Student: The target is the Fe2+ transport system protein FeoA from Azospirillaceae, possibly only one domain of it, and the binder is a nanobody. Both chains are numbered straight along the sequence shown, not by an antibody scheme.
Target sequence: MKLSTLRRGQQARIHQINASDSLTRKLLEMGLEEGMDVTLLHEGPIARDPIAIRIAGDRVIALRRRDADAIHLSPLS
Starting nanobody: EVQLVESGGGLVQPGGSLRLSCAASGYTSSIYMMGWYRQAPGKGREFVAAIFIEGVTAYADSVKGRFTISRDNSKNTVYLQMNSLRAEDTAVYYCAANIRGNLGDMYWGQGTQVTVSS

This is the structural model for those sequences.
Amino acid sequence: MKLSTLRRGQQARIHQINASDSLTRKLLEMGLEEGMDVTLLHEGPIARDPIAIRIAGDRVIALRRRDADAIHLSPLS
Amino acid sequence: EVQLVESGGGLVQPGGSLRLSCAASGYTSSIYMMGWYRQAPGKGREFVAAIFIEGVTAYADSVKGRFTISRDNSKNTVYLQMNSLRAEDTAVYYCAANIRGNLGDMYWGQGTQVTVSS
């Protein structure tokens, strides 16, 4: 499933970032990497955009929903 | 440029209270999120609390029930009310913000020291 479909409070693991080189670099600079656990904290009131996620339990970052479409998740098990 | 100015840090006894303030200025689009991180000596910076554009809040588990984040009517100043303080809350507390026009950058204040000691 995509990060853009995660519900508030739901947790999952980043499986794959399937994005252009420039978007991939931007996401890495923000500290977002494959294998991290993420929790959706918030969605903006207009068009559910942007979103805020908590990564690795120790940082909160914000993304546009369209950038979250490039991030594929796996369930925690 | 976005500027964040913290105030309200200090020395307090265990079980005591402090209120931190952070005033934001210089933003060119609306603030999406403001909040607080803290860094204890020898440790990494950790999330404490955030308030989002419409007023929804989020907290780290370690502070739930003890800390409250709030915002003034102008929405450019946030507060962190810290109650039931413990020695483990000793840290430099940083105000942080994202604006809607530049989500890739987190803006940071200079930090304010909070010390919980007998």
What kind of protein is the target, and where does the nanobody sit?

Tutor: FeoA is a small protein linked to iron uptake in bacteria. The modelled site is mostly strands, L41 to G44, P50 to A52 and D58 to L63, with R8, P45 and R64 in loops and K26 and M30 on helices. So it mixes greasy patches (P50, A52, V60, A62) with polar H42 and several charges. In the starting pose, the binder's Y32 hydrogen-bonds to H42 and packs around it, E54 also bonds H42, and L103 covers P50, A62 and R64. Structures and outcomes here are all computed, the outcomes from scores of the interface; no experiment stands behind them.

Student: The first candidate makes two CDR3 mutations, R100→F and L103→G. What happens?

Tutor: Predicted affinity falls sharply, so the working design stays the starting one. R100 only grazes the target's D49 and P50, whereas L103 packs on P50, A62 and R64. With both changed, the model settles on no placement it trusts, so there are no new contacts to read. A likely factor is that glycine has no side chain to cover that patch, though the pair can't be separated.

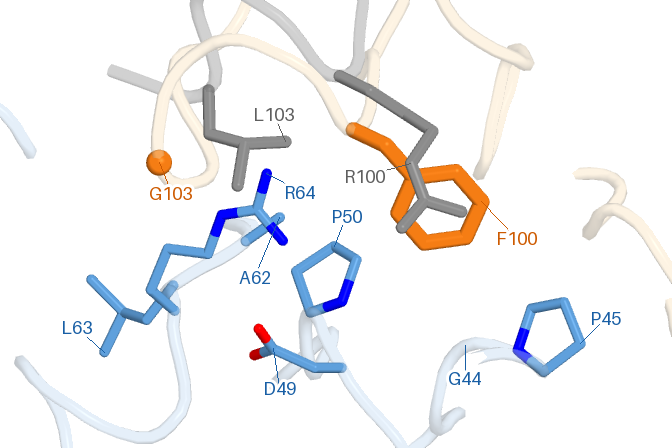
R100→F and L103→G near the target's P50, A62 and R64, with the old side chains gray, the new ones orange and the target's residues blue. In every panel, a dashed line is a polar contact in that particular model; the text counts only contacts that most of the models share.

Student: Next come E54→D in CDR2 and I99→L in CDR3.

Tutor: This candidate is predicted to strengthen binding, and both mutations carry forward. D54 keeps what E54 had, a hydrogen bond to the target's H42 and packing against it. Position 99 has no steady contact before or after. The shorter acid evidently still reaches H42, but the listed contacts don't explain the gain.

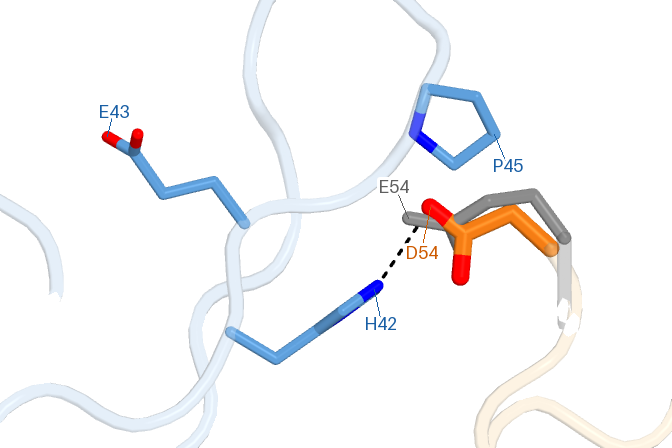
E54→D beside the target's H42, E43 and P45.

Student: What if two neighbours in CDR2 become arginines, F52→R and I53→R?

Tutor: A large drop in predicted affinity; the working design stands. F52 packs on the target's H42 and A52, and I53 on P45. The variant gives no dependable pose. Trading two greasy side chains for charged ones probably costs the packing on A52 and P45.

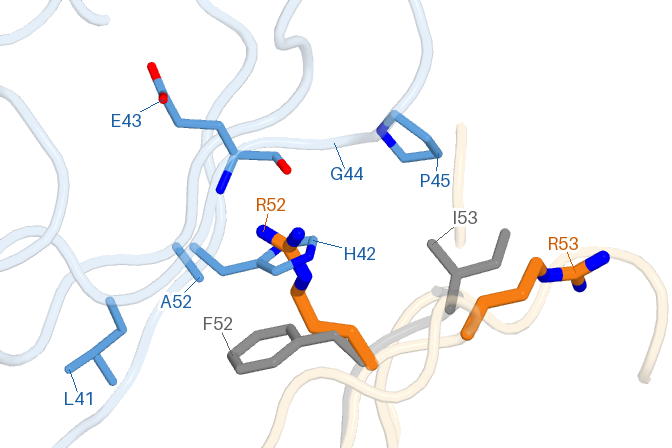
F52→R and I53→R near the target's H42, P45 and A52, with the variant laid onto the earlier design's pose.

Student: Then D54→Q and V56→S, also in CDR2. Both residues touch H42, don't they?

Tutor: They do, and this candidate is predicted to weaken binding severely, so neither mutation is kept. D54 bonds and packs on H42, while V56 packs on it. Afterwards the model can't place the binder with confidence. Glutamine lacks aspartate's charge and serine offers less greasy surface than valine; either loss could matter.

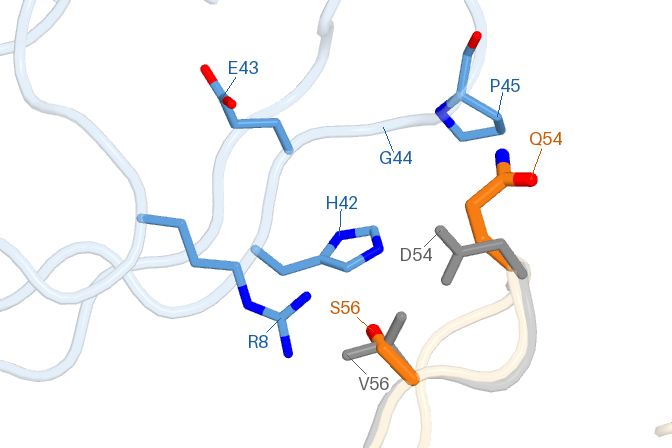
D54→Q and V56→S near the target's H42, with the variant laid onto the earlier design's pose.

Student: Y32→P in CDR1 comes with R100→T in CDR3.

Tutor: Predicted affinity falls a long way, and the working design is unchanged. Y32 bonds H42 and packs on H42, P50, A52 and A62. In this design R100's side chain bonds the backbone of the target's D49, while its own backbone bonds R64. No trustworthy pose remains. Proline has neither the ring nor the hydroxyl of tyrosine, which may be much of the problem, but R100→T could contribute.

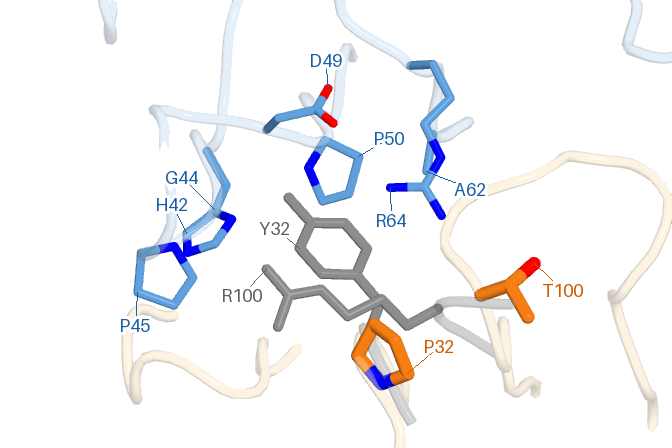
Y32→P and R100→T near the target's H42, D49, P50 and R64, with the variant laid onto the earlier design's pose.

Student: Would a flexible greasy residue do at that spot? This one has Y32→M, plus M106→F in CDR3.

Tutor: It is predicted to weaken binding, plainly though not drastically, and the working design holds. M32 still packs on H42 but loses the hydrogen bond and the packing on P50, A52 and A62. F106 gains contact with the target's E43, G44 and P45, where M106 only brushed V60. The whole pose shifts, though, so these changes can't be pinned on single side chains. Methionine's lack of a hydroxyl fits the lost bond.

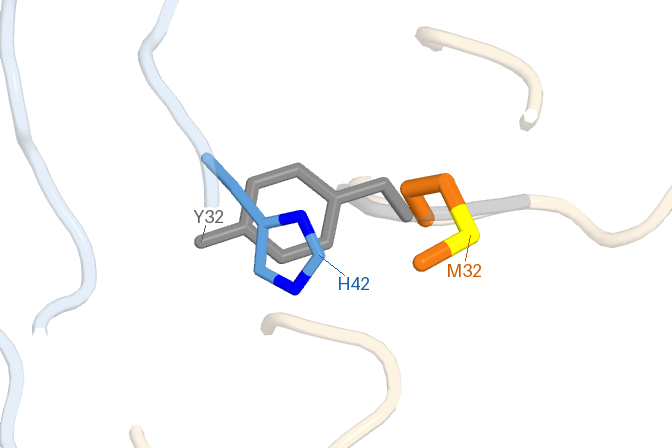
Y32→M at the target's H42, with the old binder laid onto the new pose.

Student: Now R100→L and M106→L, both in CDR3. Doesn't the first give up a hydrogen bond?

Tutor: It does, yet predicted affinity rises, and both mutations join the working design. L100 loses the side-chain bond to D49's backbone, gains packing on P50, and keeps its own backbone bond to R64. L106 only skims V60, as M106 did. Leucine's greasy side chain plausibly suits the proline, but the share owed to each mutation is unknown.

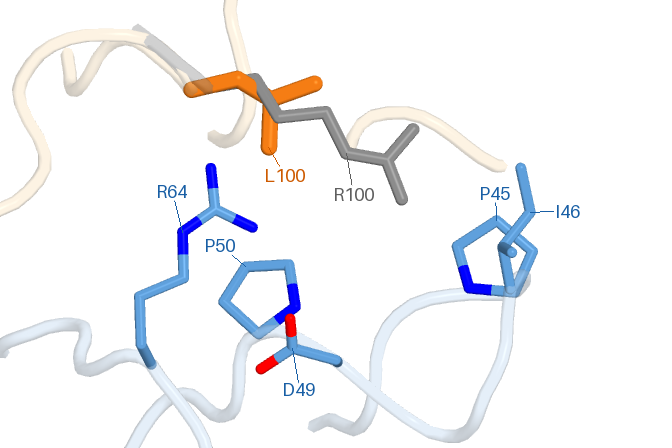
R100→L near the target's D49, P50 and R64.

Student: Next, A58→V in CDR2 with L103→Q in CDR3.

Tutor: Predicted affinity falls sharply, and the working design stays. V58 packs on the target's L41, which A58 hardly met. Q103 bonds R64's backbone and still packs on L63 and R64, but drops P50 and A62, and L100's backbone bond to R64 disappears. A polar side chain is probably a poor replacement for leucine beside P50 and A62.

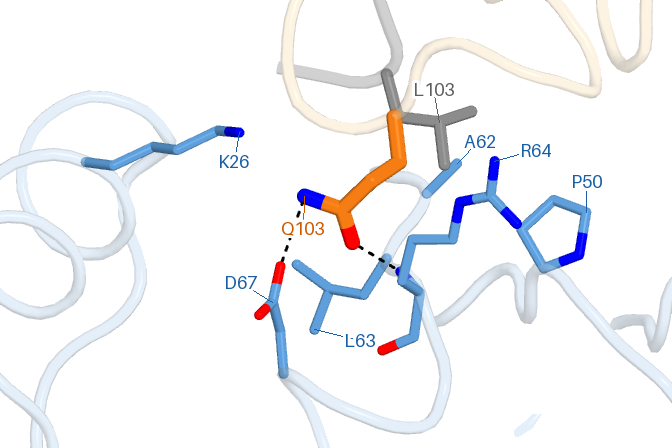
L103→Q near the target's P50, A62, L63 and R64.

Student: Another greasy option in CDR1, Y32→L, arrives with N98→W in CDR3.

Tutor: This one is predicted to weaken binding heavily and is set aside. Y32's bond to H42 and its packing on P50, A52 and A62 are at stake, whereas N98 merely grazes A62. The model offers no pose to rely on. Leucine can't make tyrosine's hydrogen bond, though the bulky tryptophan may be equally to blame.

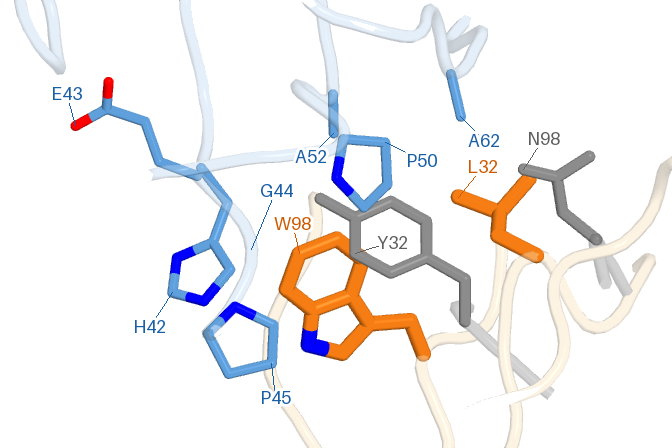
Y32→L and N98→W near the target's H42, P50, A52 and A62.

Student: What about a polar residue, Y32→N, together with L100→V?

Tutor: Down again, by a large margin, so the working design keeps Y32 and L100. Y32 makes the same contacts as before, and L100 packs on P50 while its backbone bonds R64. No confident arrangement survives the change. Asparagine is polar but has no aromatic ring to spread over the greasy residues, a likely loss; valine's part is unclear.

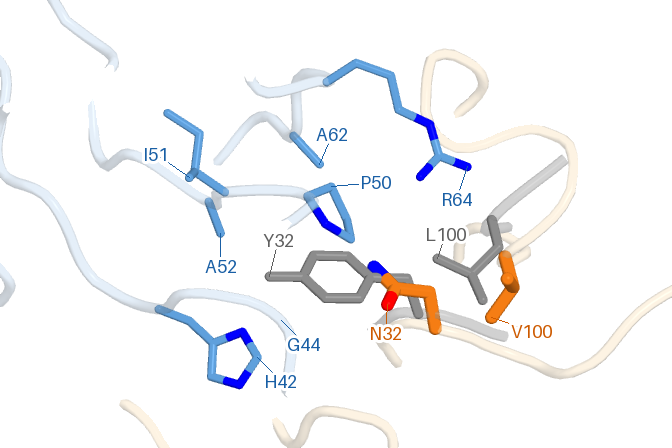
Y32→N and L100→V near the target's H42, P50, A62 and R64, with the variant laid onto the earlier design's pose.

Student: In CDR2, I53→V is a small step, but D54→R reverses a charge.

Tutor: Predicted affinity drops steeply, and both are dropped. I53 packs on P45; D54 bonds H42 and packs on H42 and P45. The variant's placement is too uncertain to read. The charge reversal is the more drastic change and so the likelier cause, but the pair isn't separated.

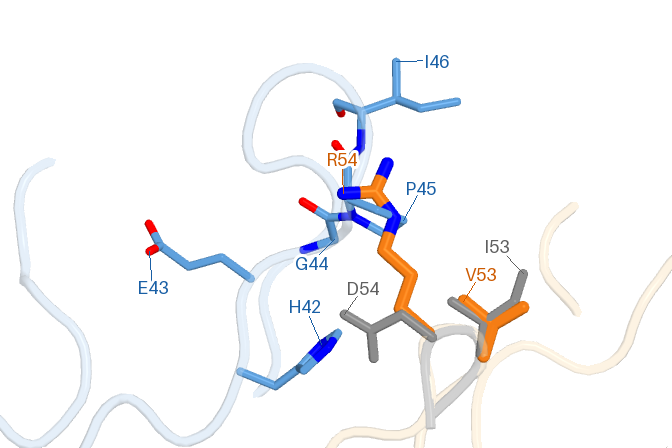
I53→V and D54→R near the target's H42 and P45, with the variant laid onto the earlier design's pose.

Student: Two CDR3 positions change next: N98→I and L103→V.

Tutor: The candidate is predicted to strengthen binding, and both mutations are carried forward. I98 packs on A62, which N98 only grazed. V103 keeps all of L103's partners: P50, A62, L63 and R64. M33's packing on V60 is lost. Greasy isoleucine against A62 is a reasonable source of the gain, though not a proven one.

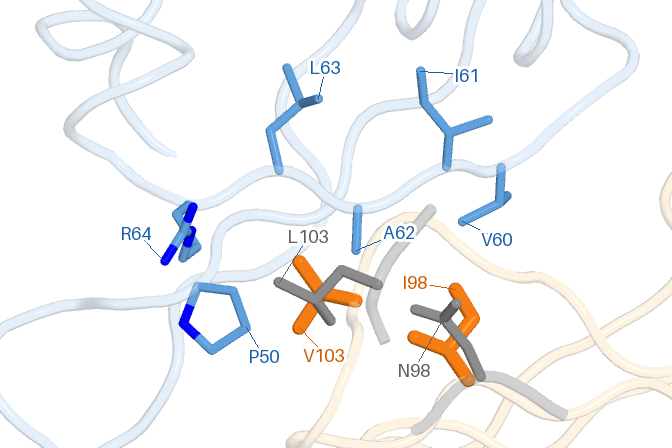
N98→I and L103→V near the target's P50, A62, L63 and R64.

Student: Could more bulk help? Here are I53→Y in CDR2 and G104→V in CDR3.

Tutor: Binding is predicted to weaken greatly, despite added contacts, and the working design stays. Y53 keeps P45 and adds H42; V104 packs on P50, A62 and R64, where G104 made only slight contact. Y32 gains E43 and G44, and L100 gains P45. But Y32 loses A62, V103 loses P50, and F47 loses R54. The added bulk may be pushing established neighbours aside.

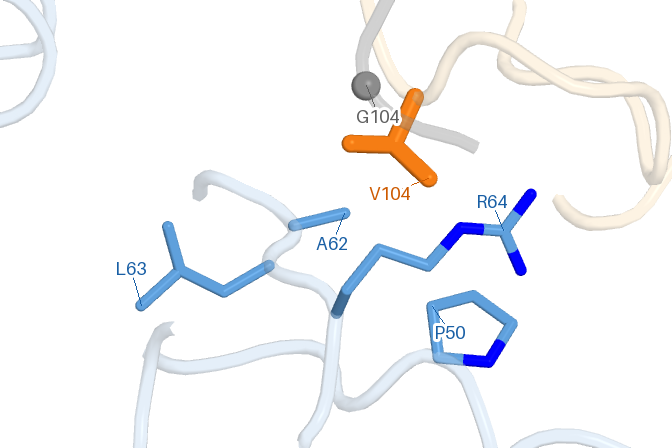
G104→V near the target's P50, A62, L63 and R64, with the old binder laid onto the new pose.

Student: D54→N is nearly the same shape. It comes with L106→F.

Tutor: Even so, predicted affinity falls far, and neither is kept. N54 retains both the hydrogen bond and the packing on H42, F106 now packs on V60, and F47 loses R54. These contacts don't account for so large a drop. The missing negative charge at 54 is one possible reason; the phenylalanine is another suspect.

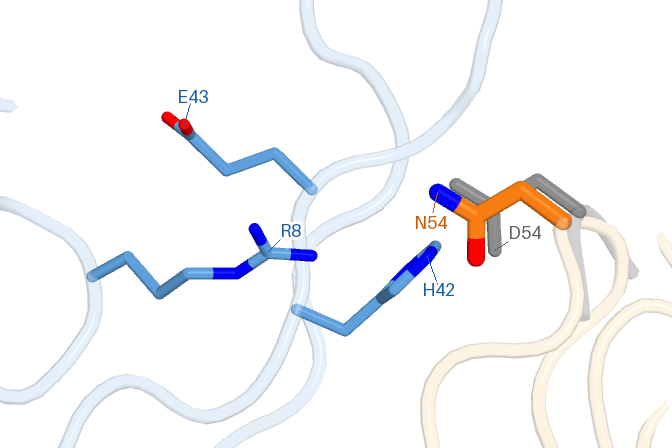
D54→N near the target's H42, E43 and R8.

Student: Y32→N returns, this time with A58→R in CDR2.

Tutor: The prediction is again much weaker binding, and the working design is untouched. Y32's bond and packing are as before; A58 only brushes L41 and R54. No reliable pose emerges. Arginine at 58 would put positive charge near the target's R54, which may add to the loss of tyrosine's ring.

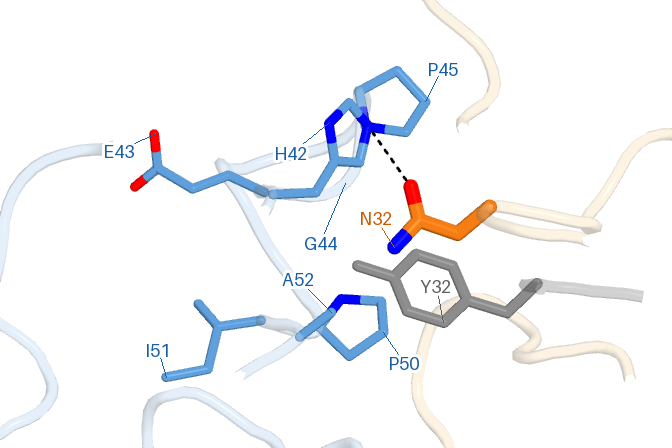
Y32→N near the target's H42, P50 and A52.

Student: And Y32→I with D54→N?

Tutor: Predicted affinity falls heavily, and both are rejected. Y32 and D54 each hydrogen-bond H42 in the working design, and the variant has no pose worth interpreting. Isoleucine cannot form such a bond with its side chain, so weaker hold on H42 is a fair inference.

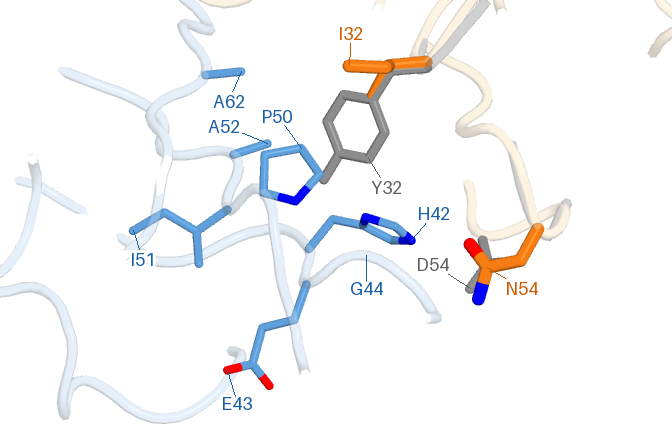
Y32→I and D54→N near the target's H42, P50, A52 and A62, with the variant laid onto the earlier design's pose.

Student: Next, M33→I in CDR1 and V103→W in CDR3.

Tutor: This is predicted to weaken binding by a wide margin, so M33 and V103 remain. I33 touches A52 and V60 only lightly, much as M33 does V60. W103 still packs on P50 and R64 but loses A62 and L63. Tryptophan is probably too large to fit there as valine does.

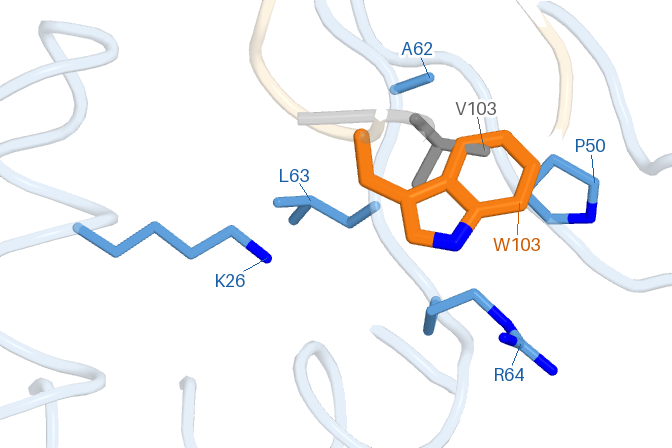
V103→W near the target's P50, A62, L63 and R64.

Student: Which design stands at the end?

Tutor: That was the last candidate, so the working design is the final one, with E54→D, N98→I, I99→L, R100→L, L103→V and M106→L. Its predicted affinity is far above the start's.
Final nanobody: EVQLVESGGGLVQPGGSLRLSCAASGYTSSIYMMGWYRQAPGKGREFVAAIFIDGVTAYADSVKGRFTISRDNSKNTVYLQMNSLRAEDTAVYYCAAILLGNVGDLYWGQGTQVTVSS

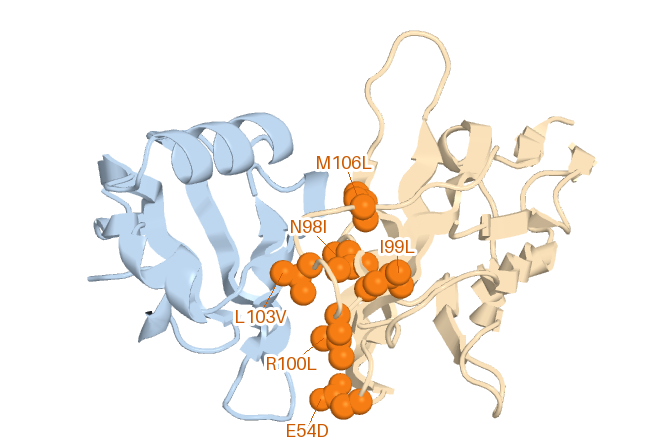
The whole final complex, with the target pale blue, the binder pale orange and the side chains that differ from the start as orange spheres.

Student: What, then, does this target want from a binder?

Tutor: The predictions favor a tyrosine at 32, joining a hydrogen bond to H42 with packing on P50, A52 and A62. Proline, methionine, leucine, asparagine and isoleucine all did worse there, always alongside another mutation. At 54 they favor a short acid facing H42; glutamine, asparagine and arginine all lost, again in pairs. F52, I53 and V56 supply greasy contact with H42, A52 and P45, and arginines at 52 and 53 are best avoided. In CDR3, the predictions favor mid-sized greasy side chains: isoleucine at 98 on A62, leucine at 100 on P50, and leucine or valine at 103 across P50, A62, L63 and R64. Glycine, glutamine and tryptophan at 103 each came with a large predicted loss, though never alone. D105, never varied, forms a modelled salt bridge with K26 and seems worth keeping. Beyond that, be wary of extra bulk: new contacts did not make up for disturbed ones.